Interviewer: The target is a SEC-C motif domain protein from Paenibacillus: MFLEKIGRNDACHCGSGKKYKKCCMEKDRRSGGPRRHVEPSQEEKLAMLNAPSSLDELTARIGQMKWDQNSYRELAEELFPQLFHDYEYNEPEKLFYLYNALIIWNGFCRKEAPKFRKAGGFKAALDQLCTKALDIPATQNELAAKHDVAATTLAKCSTQLQQFMGQLGQAG

The starting design is a 64-residue minibinder: QEEEEEEKEEEEELIEIMAVAFFKFLEKKKEKKKKGKGGKEAREALYNELIDKMYEAKQELEQQ

Folding the sequences together gives this model.
Amino acid sequence: MFLEKIGRNDACHCGSGKKYKKCCMEKDRRSGGPRRHVEPSQEEKLAMLNAPSSLDELTARIGQMKWDQNSYRELAEELFPQLFHDYEYNEPEKLFYLYNALIIWNGFCRKEAPKFRKAGGFKAALDQLCTKALDIPATQNELAAKHDVAATTLAKCSTQLQQFMGQLGQAG
Amino acid sequence: QEEEEEEKEEEEELIEIMAVAFFKFLEKKKEKKKKGKGGKEAREALYNELIDKMYEAKQELEQQ
Repeated sequence: MFLEKIGRNDACHCGSGKKYKKCCMEKDRRSGGPRRHVEPSQEEKLAMLNAPSSLDELTARIGQMKWDQNSYRELAEELFPQLFHDYEYNEPEKLFYLYNALIIWNGFCRKEAPKFRKAGGFKAALDQLCTKALDIPATQNELAAKHDVAATTLAKCSTQLQQFMGQLGQAG
Repeated sequence: QEEEEEEKEEEEELIEIMAVAFFKFLEKKKEKKKKGKGGKEAREALYNELIDKMYEAKQELEQQ
């Protein structure tokens, strides 16, 4: 039989006869005492944040998100697998950054309802966001060429994403 | 129907919290490069810190 966990209302382990919450619970919280409840592992934290553990899971999340226009979803479905294959990094780390970029794109789409004829501008801007987060060297001209857009279009799209994120940081 | 609207608002709030944490992470990363080394070890430390910050923000939201 495994050791039973002590509940808030159970008799305290100190033998006082008081409820745990009224006796030792606060001290145990501060000291990391006998409730040996270790903080979740990084893997558990990622799971609680719904972080994908594979490209297949990332792709499934794209299909499960709310998209006001099909073109927004299609951009993500084209971009993020491309970036997953392009970046040579530890898979959990790059998946997490791609997931965060996906969240930014989804939130930006919901709030700003961007209009574009070609997806390449925002693809390049999201690629730039990820390369900066991962310290992958990539110039504006290289990213614009990669996604078949003018560097000025990339700059415009990047500015819109940065303004969106900056607004969240001030409100939050 | 009202419940569906409420769930969408809660999801948007979580998305916003994660986006804010990611934005702050990117700003902190720029500052570290200006002050010194942003090398691979520093990046890994920031990666773990970002996970911790997002998890803490999610837990605080759920407690409210």

Where do they meet?

Designer: The binder's two helices lie against a mostly helical site. The target offers hydrophobic side chains, including L49, F96, Y97, I103, I104 and L168, along with polar N100 and charged K45, E93, R110 and D135. The structures are modelled, and every binding effect is a prediction rather than a measurement.

Interviewer: For the first trial, imagine changing only I15->L. How would affinity compare?

Designer: It is predicted to be higher, so this becomes the current lead. Both side chains rest against target I103, while binder K8 loses its proximity to like-charged target K66 and binder E11 loses its salt bridge to target R110. Leucine's shape may fit better, but the contacts don't settle why.

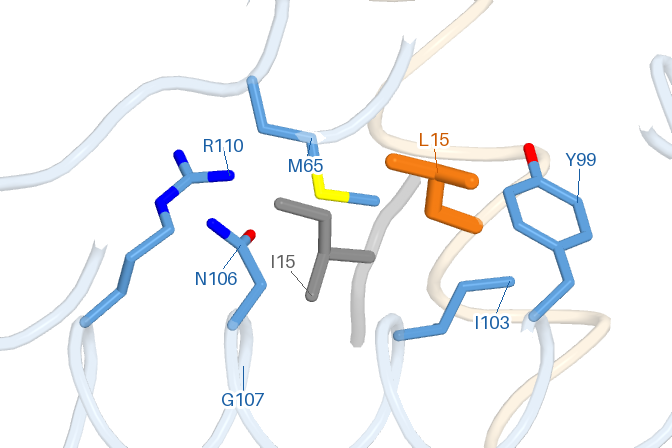
I15->L near target I103 and R110, with the old side chain gray, the new one orange and target residues blue. Each close-up shows one of several predicted models, with close polar atoms joined by dashes; a bond that most other predictions lack is treated as absent in the text.

Interviewer: Is the M54->W variant predicted to be the better binder?

Designer: No, worse. Methionine touches target L49, F96 and N100, and tryptophan adds Y99 and I103. However, binder M18 loses target L49 and Y99, which suggests that the bulky ring crowds its neighbour.

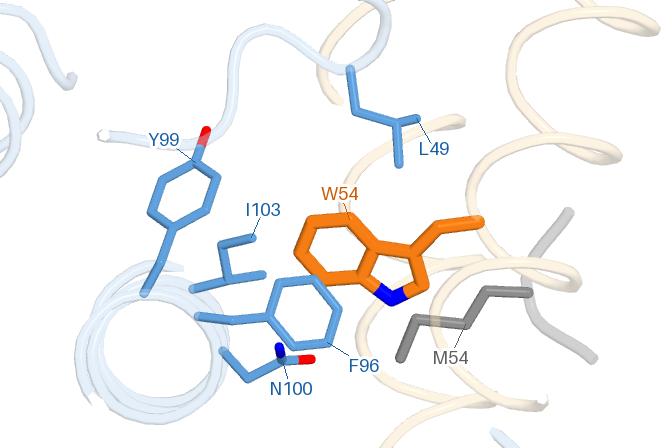
M54->W among target L49, F96, Y99, N100 and I103.

Interviewer: Does F22->W hurt or help binding?

Designer: It is predicted to hurt. Tryptophan keeps phenylalanine's contacts with target Y97, N100, I104 and L129 and reaches others, including A101 and M165. But the binder shifts, and its E12 loses a salt bridge to target R110. The larger ring may fit only by displacing the helix.

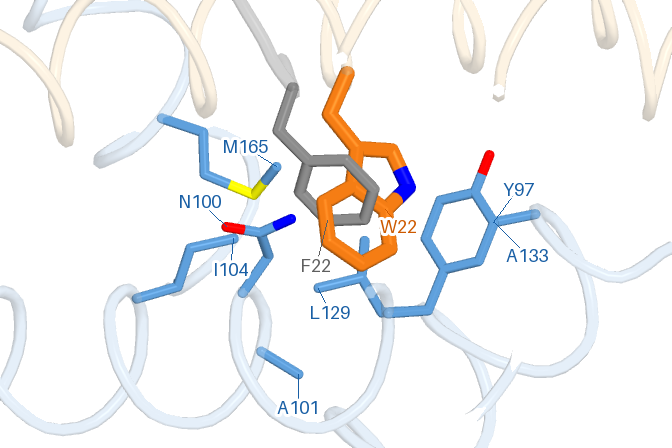
F22->W beside target Y97, N100, I104 and L129.

Interviewer: Should E6->K be avoided?

Designer: Not necessarily; it is predicted to be neutral, and isn't kept. Glutamate forms a salt bridge with target K22, whereas lysine finds no lasting partner. That charge pair appears dispensable.

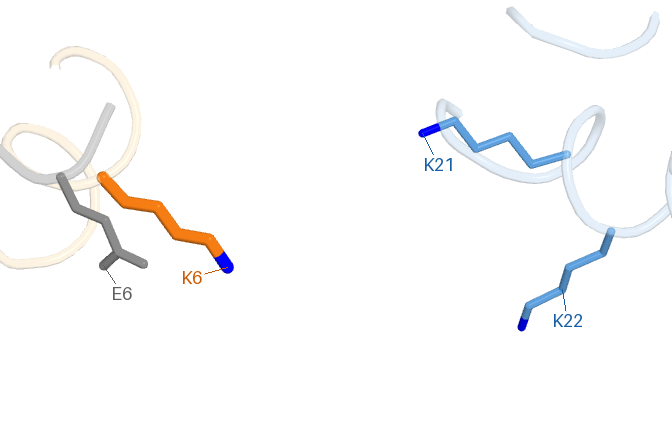
E6->K near target K21 and K22.

Interviewer: Does F25->L + K58->F + E62->D lose affinity?

Designer: Yes, the predicted loss is large. Position 25 lets go of target Y97, and phenylalanine only grazes target M48 and L49, where lysine rests. Position 62 trades target R8 and R29 for a faint touch on I6. No single edit can be blamed.

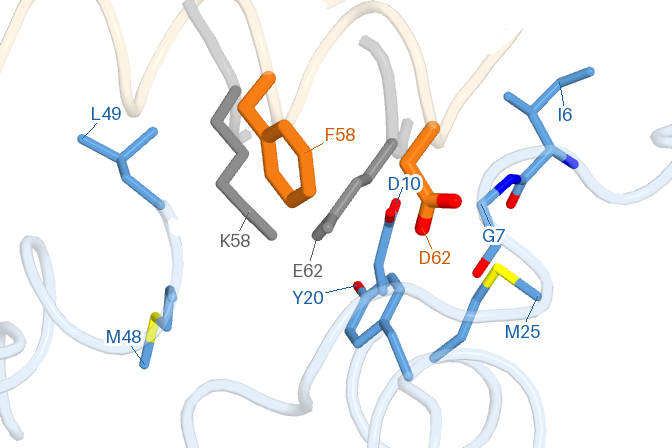
E62->D and K58->F, with target residues including I6, M48 and L49.

Interviewer: Suppose the only change to the current lead is E62->L. How does affinity compare?

Designer: It is predicted to be roughly unchanged, so the lead stays. Leucine gives up glutamate's contact with target R8 and its backbone hydrogen bond to target R29. Losing those is therefore unlikely, by itself, to explain the previous trial.

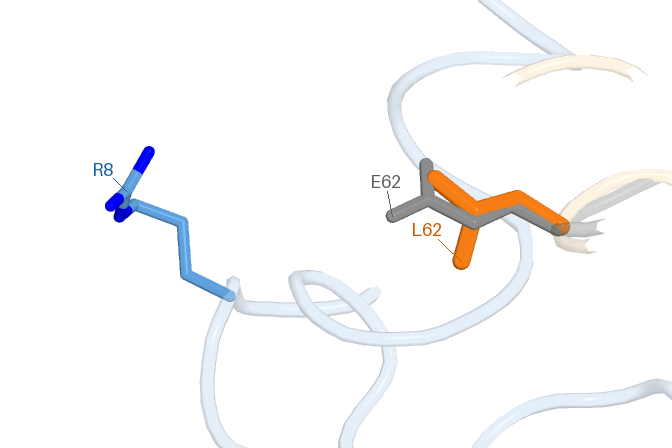
E62->L near target R8.

Interviewer: Is Y47->G predicted to make a better binder?

Designer: No, a worse one. Tyrosine lies against target E93, F96 and Y97, while glycine only brushes Y97. Removing the side chain probably leaves that aromatic patch uncovered, and glycine also tends to destabilize helices.

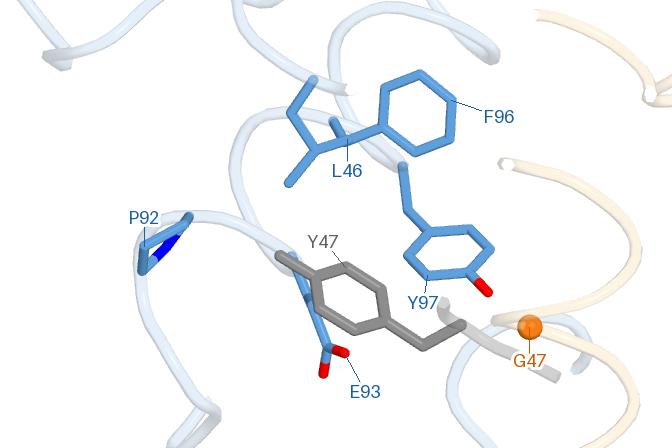
Y47->G facing target E93, F96 and Y97.

Interviewer: Say whether E10->Q + L14->Y + F23->D hurts or helps.

Designer: It hurts predicted binding. Position 10 loses its salt bridge to target K21, and position 14 swaps packing against target L49 for a hydrogen bond to its backbone. Aspartate keeps target M165 but loses G166 and G169. The binder also shifts, and the edits' effects can't be separated.

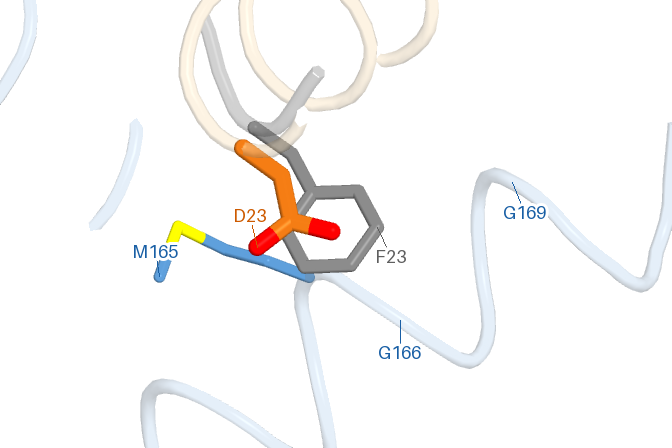
F23->D beside target M165, G166 and G169.

Interviewer: Is Q63->A an edit to avoid?

Designer: Not necessarily; predicted binding holds, and the current lead stays. Glutamine touches target R29 and makes a backbone hydrogen bond with it, while alanine has no steady contact. This end of the binder seems to contribute little.

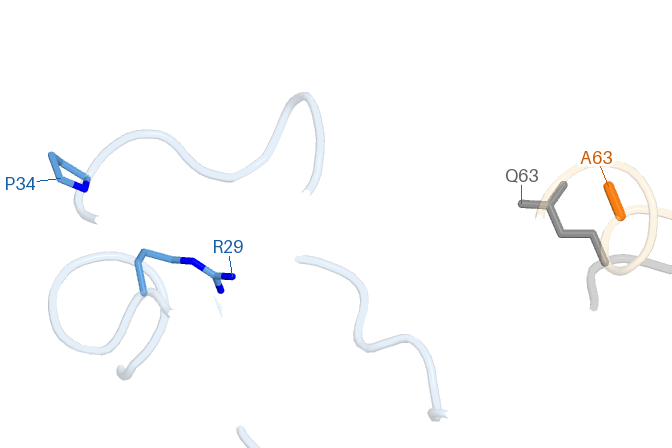
Q63->A near target R29 and P34.

Interviewer: Does the Y47->F variant lose affinity?

Designer: Yes, predicted affinity falls. Phenylalanine meets the same target residues as tyrosine, E93, F96 and Y97, so those contacts don't explain it. The missing hydroxyl seems to matter, though no hydrogen bond partner is evident.

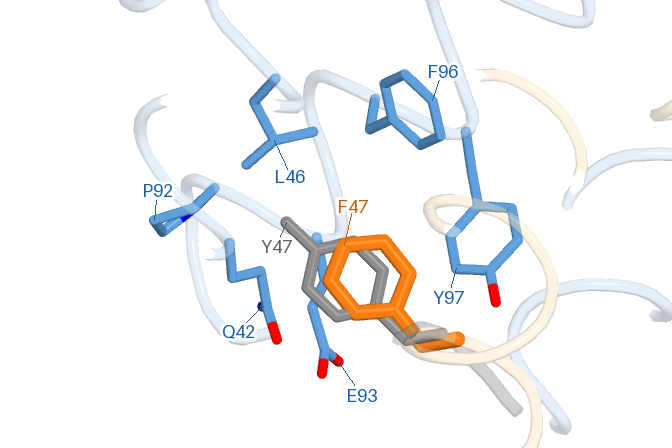
Y47->F against target E93, F96 and Y97.

Interviewer: Picture the current lead with just K29->V. What happens to affinity?

Designer: It is expected to be comparable, and the edit isn't kept. Lysine hydrogen bonds to the backbone of target A133 and forms a salt bridge with target D135; valine merely skims target K132. Such polar contacts may gain little over contact with water.

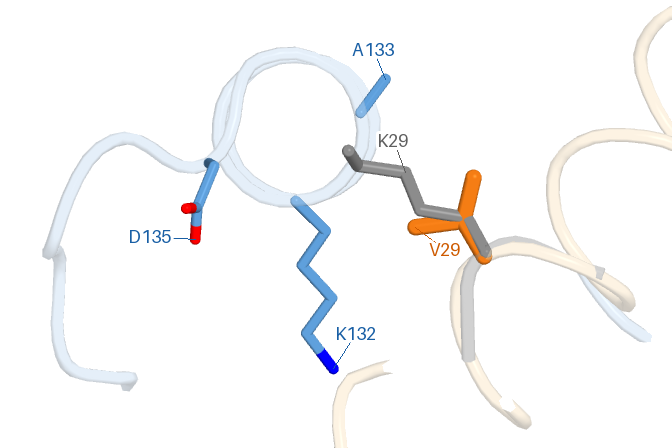
K29->V near target K132, A133 and D135.

Interviewer: Is the M54->Q variant predicted to bind better?

Designer: Yes, and it becomes the current lead. Glutamine keeps target L49 and hydrogen bonds to target N100, which methionine only touches. It gives up target F96, but binder M18 picks that up. Given the tryptophan result, a slender side chain with a polar tip seems to suit this spot.

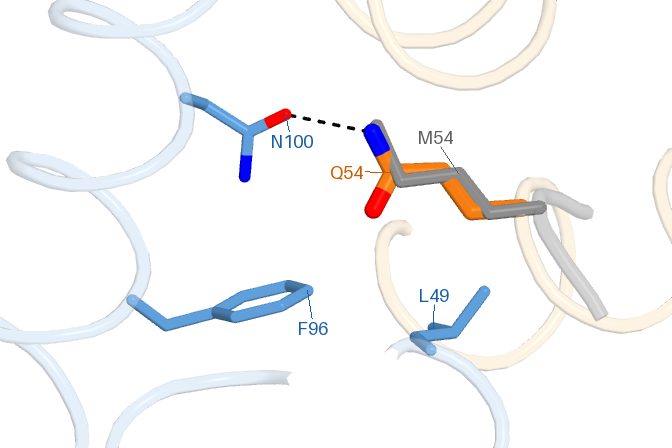
M54->Q beside target L49, F96 and N100.

Interviewer: Does F23->K help or hurt?

Designer: Neither, by prediction, so the lead is unchanged. Phenylalanine lies over target M165, G166 and G169; lysine runs along M165, G166 and L168 and hydrogen bonds to their backbone. Exposed carbonyls at a helix end welcome positive charge, which may compensate for the lost ring.

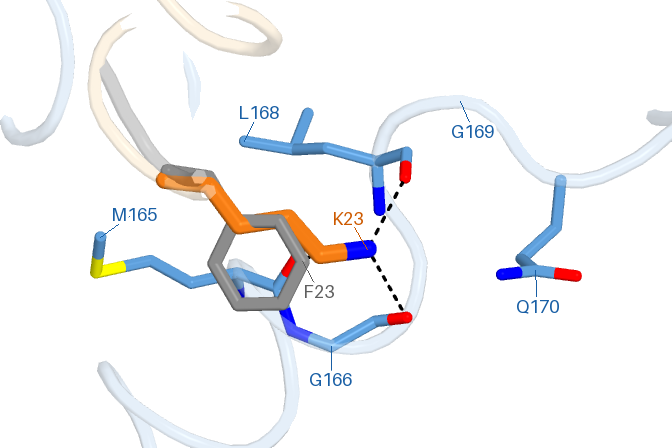
F23->K near target M165, G166, L168 and G169.

Interviewer: Should A21->I be avoided?

Designer: Not necessarily; its computed effect is neutral, and it isn't carried forward. Neither side chain stays in touch with the target, so the added hydrophobic bulk probably has nothing to cover.

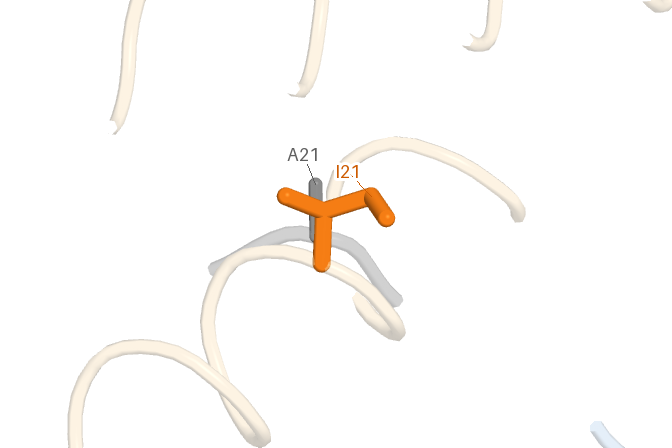
A21->I, with no target residue close enough to draw.

Interviewer: Does F22->M cost any affinity?

Designer: Yes, a great deal in the prediction. In the current lead, phenylalanine sits against target N100 and I104; methionine meets Y97 and I104. Binder L14 and M18 also lose target L49. With tryptophan worse too, this position seems to need phenylalanine's size and flat shape.

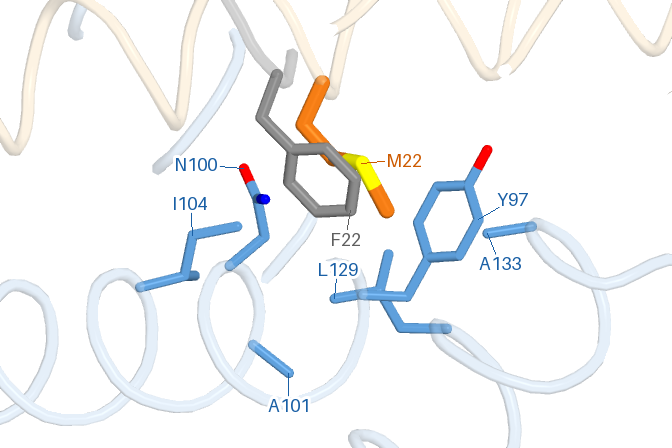
F22->M among target Y97, N100, I104 and L129.

Interviewer: Imagine A19->Q + G38->L + I51->V. How would affinity compare?

Designer: It is predicted to be higher, and all three edits enter the current lead. Alanine hardly reaches target I103, I104 and L168, whereas glutamine settles against them and hydrogen bonds to the I103 backbone. Leucine, in the binder's loop, gains a glancing contact with target D135. Valine keeps isoleucine's contacts with target K45, L46 and F96 and adds Q42. Each could contribute, but none is isolated.

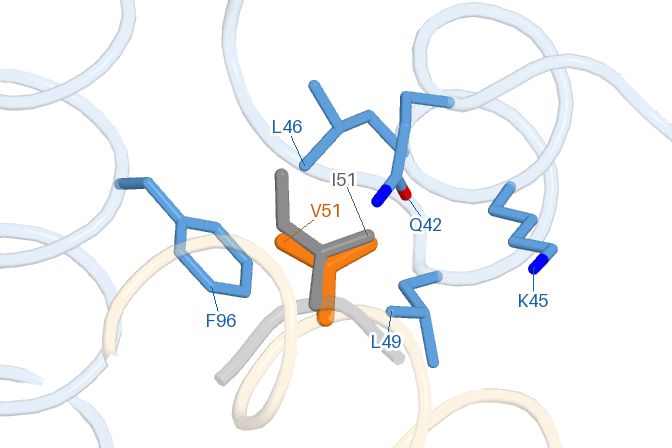
I51->V beside target Q42, K45, L46 and F96.

Interviewer: On this lead, is Y47->F predicted to be the better binder?

Designer: No, it is worse again. Both rings still meet target E93, F96 and Y97. The preference for tyrosine holds in both backgrounds, although the contacts leave it unexplained.

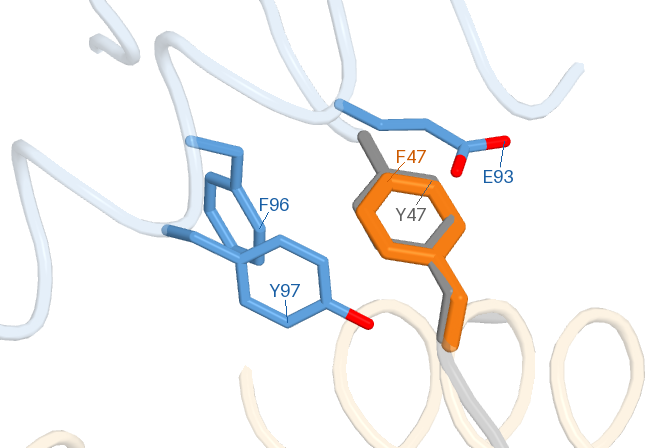
Y47->F near target E93, F96 and Y97, with the old binder laid onto the new pose.

Interviewer: Does F23->K + E41->A + R43->K hurt or help?

Designer: Neither; predicted binding is about the same, so the lead stays. Lysine at 23 again replaces the ring's contacts with packing and backbone hydrogen bonds at target M165, G166 and L168. Position 41 has no steady partner either way, and lysine at 43 preserves arginine's salt bridge to target D135.

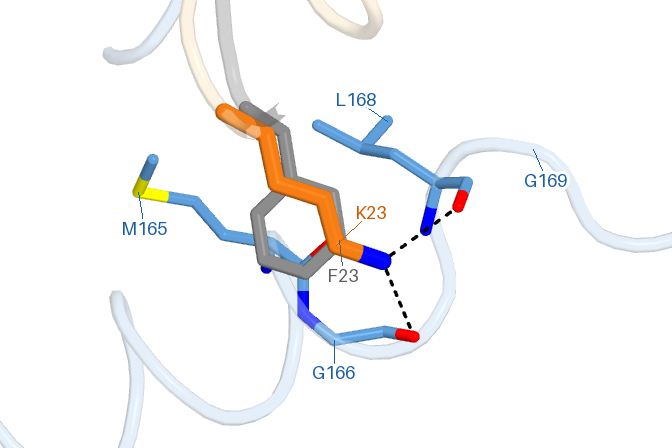
F23->K alongside target M165, G166, L168 and G169.

Interviewer: Which design comes out best overall?

Designer: The one carrying I15->L + A19->Q + G38->L + I51->V + M54->Q. It is predicted to bind far better than the start, with a confidently modelled interface. Its sequence is: QEEEEEEKEEEEELLEIMQVAFFKFLEKKKEKKKKGKLGKEAREALYNELVDKQYEAKQELEQQ

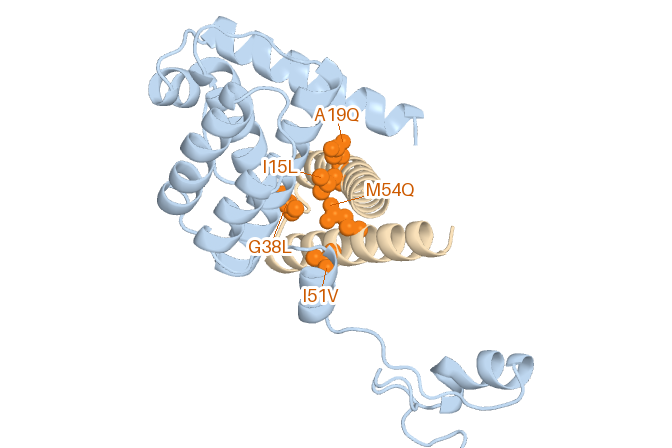
The final complex, with the target pale blue, the binder pale orange and side chains that differ from the start as orange spheres.

Interviewer: So what does this target want from a binder?

Designer: The predictions favor a closely fitted hydrophobic face with well-placed polar groups. The clearest preferences are phenylalanine at binder position 22, against target N100 and I104, and tyrosine at 47, over target E93, F96 and Y97. They also favor leucine at 15, beside target I103, and glutamine at 54, hydrogen bonding to target N100. Binder Q19, L38 and V51 are supported only as a set.

Binder position 23 accepts phenylalanine or lysine, and the polar contacts at 6, 29, 62 and 63 each appear optional. Binder F25 and K58 are prudent to keep, though the evidence comes from a combined trial. So is binder M18's contact with target L49, whose loss repeatedly accompanies weaker predicted binding.

The predictions argue against tryptophan at 22 or 54, methionine at 22, and glycine or phenylalanine at 47. On this target, a side chain's fit appears to matter more than how many residues it reaches.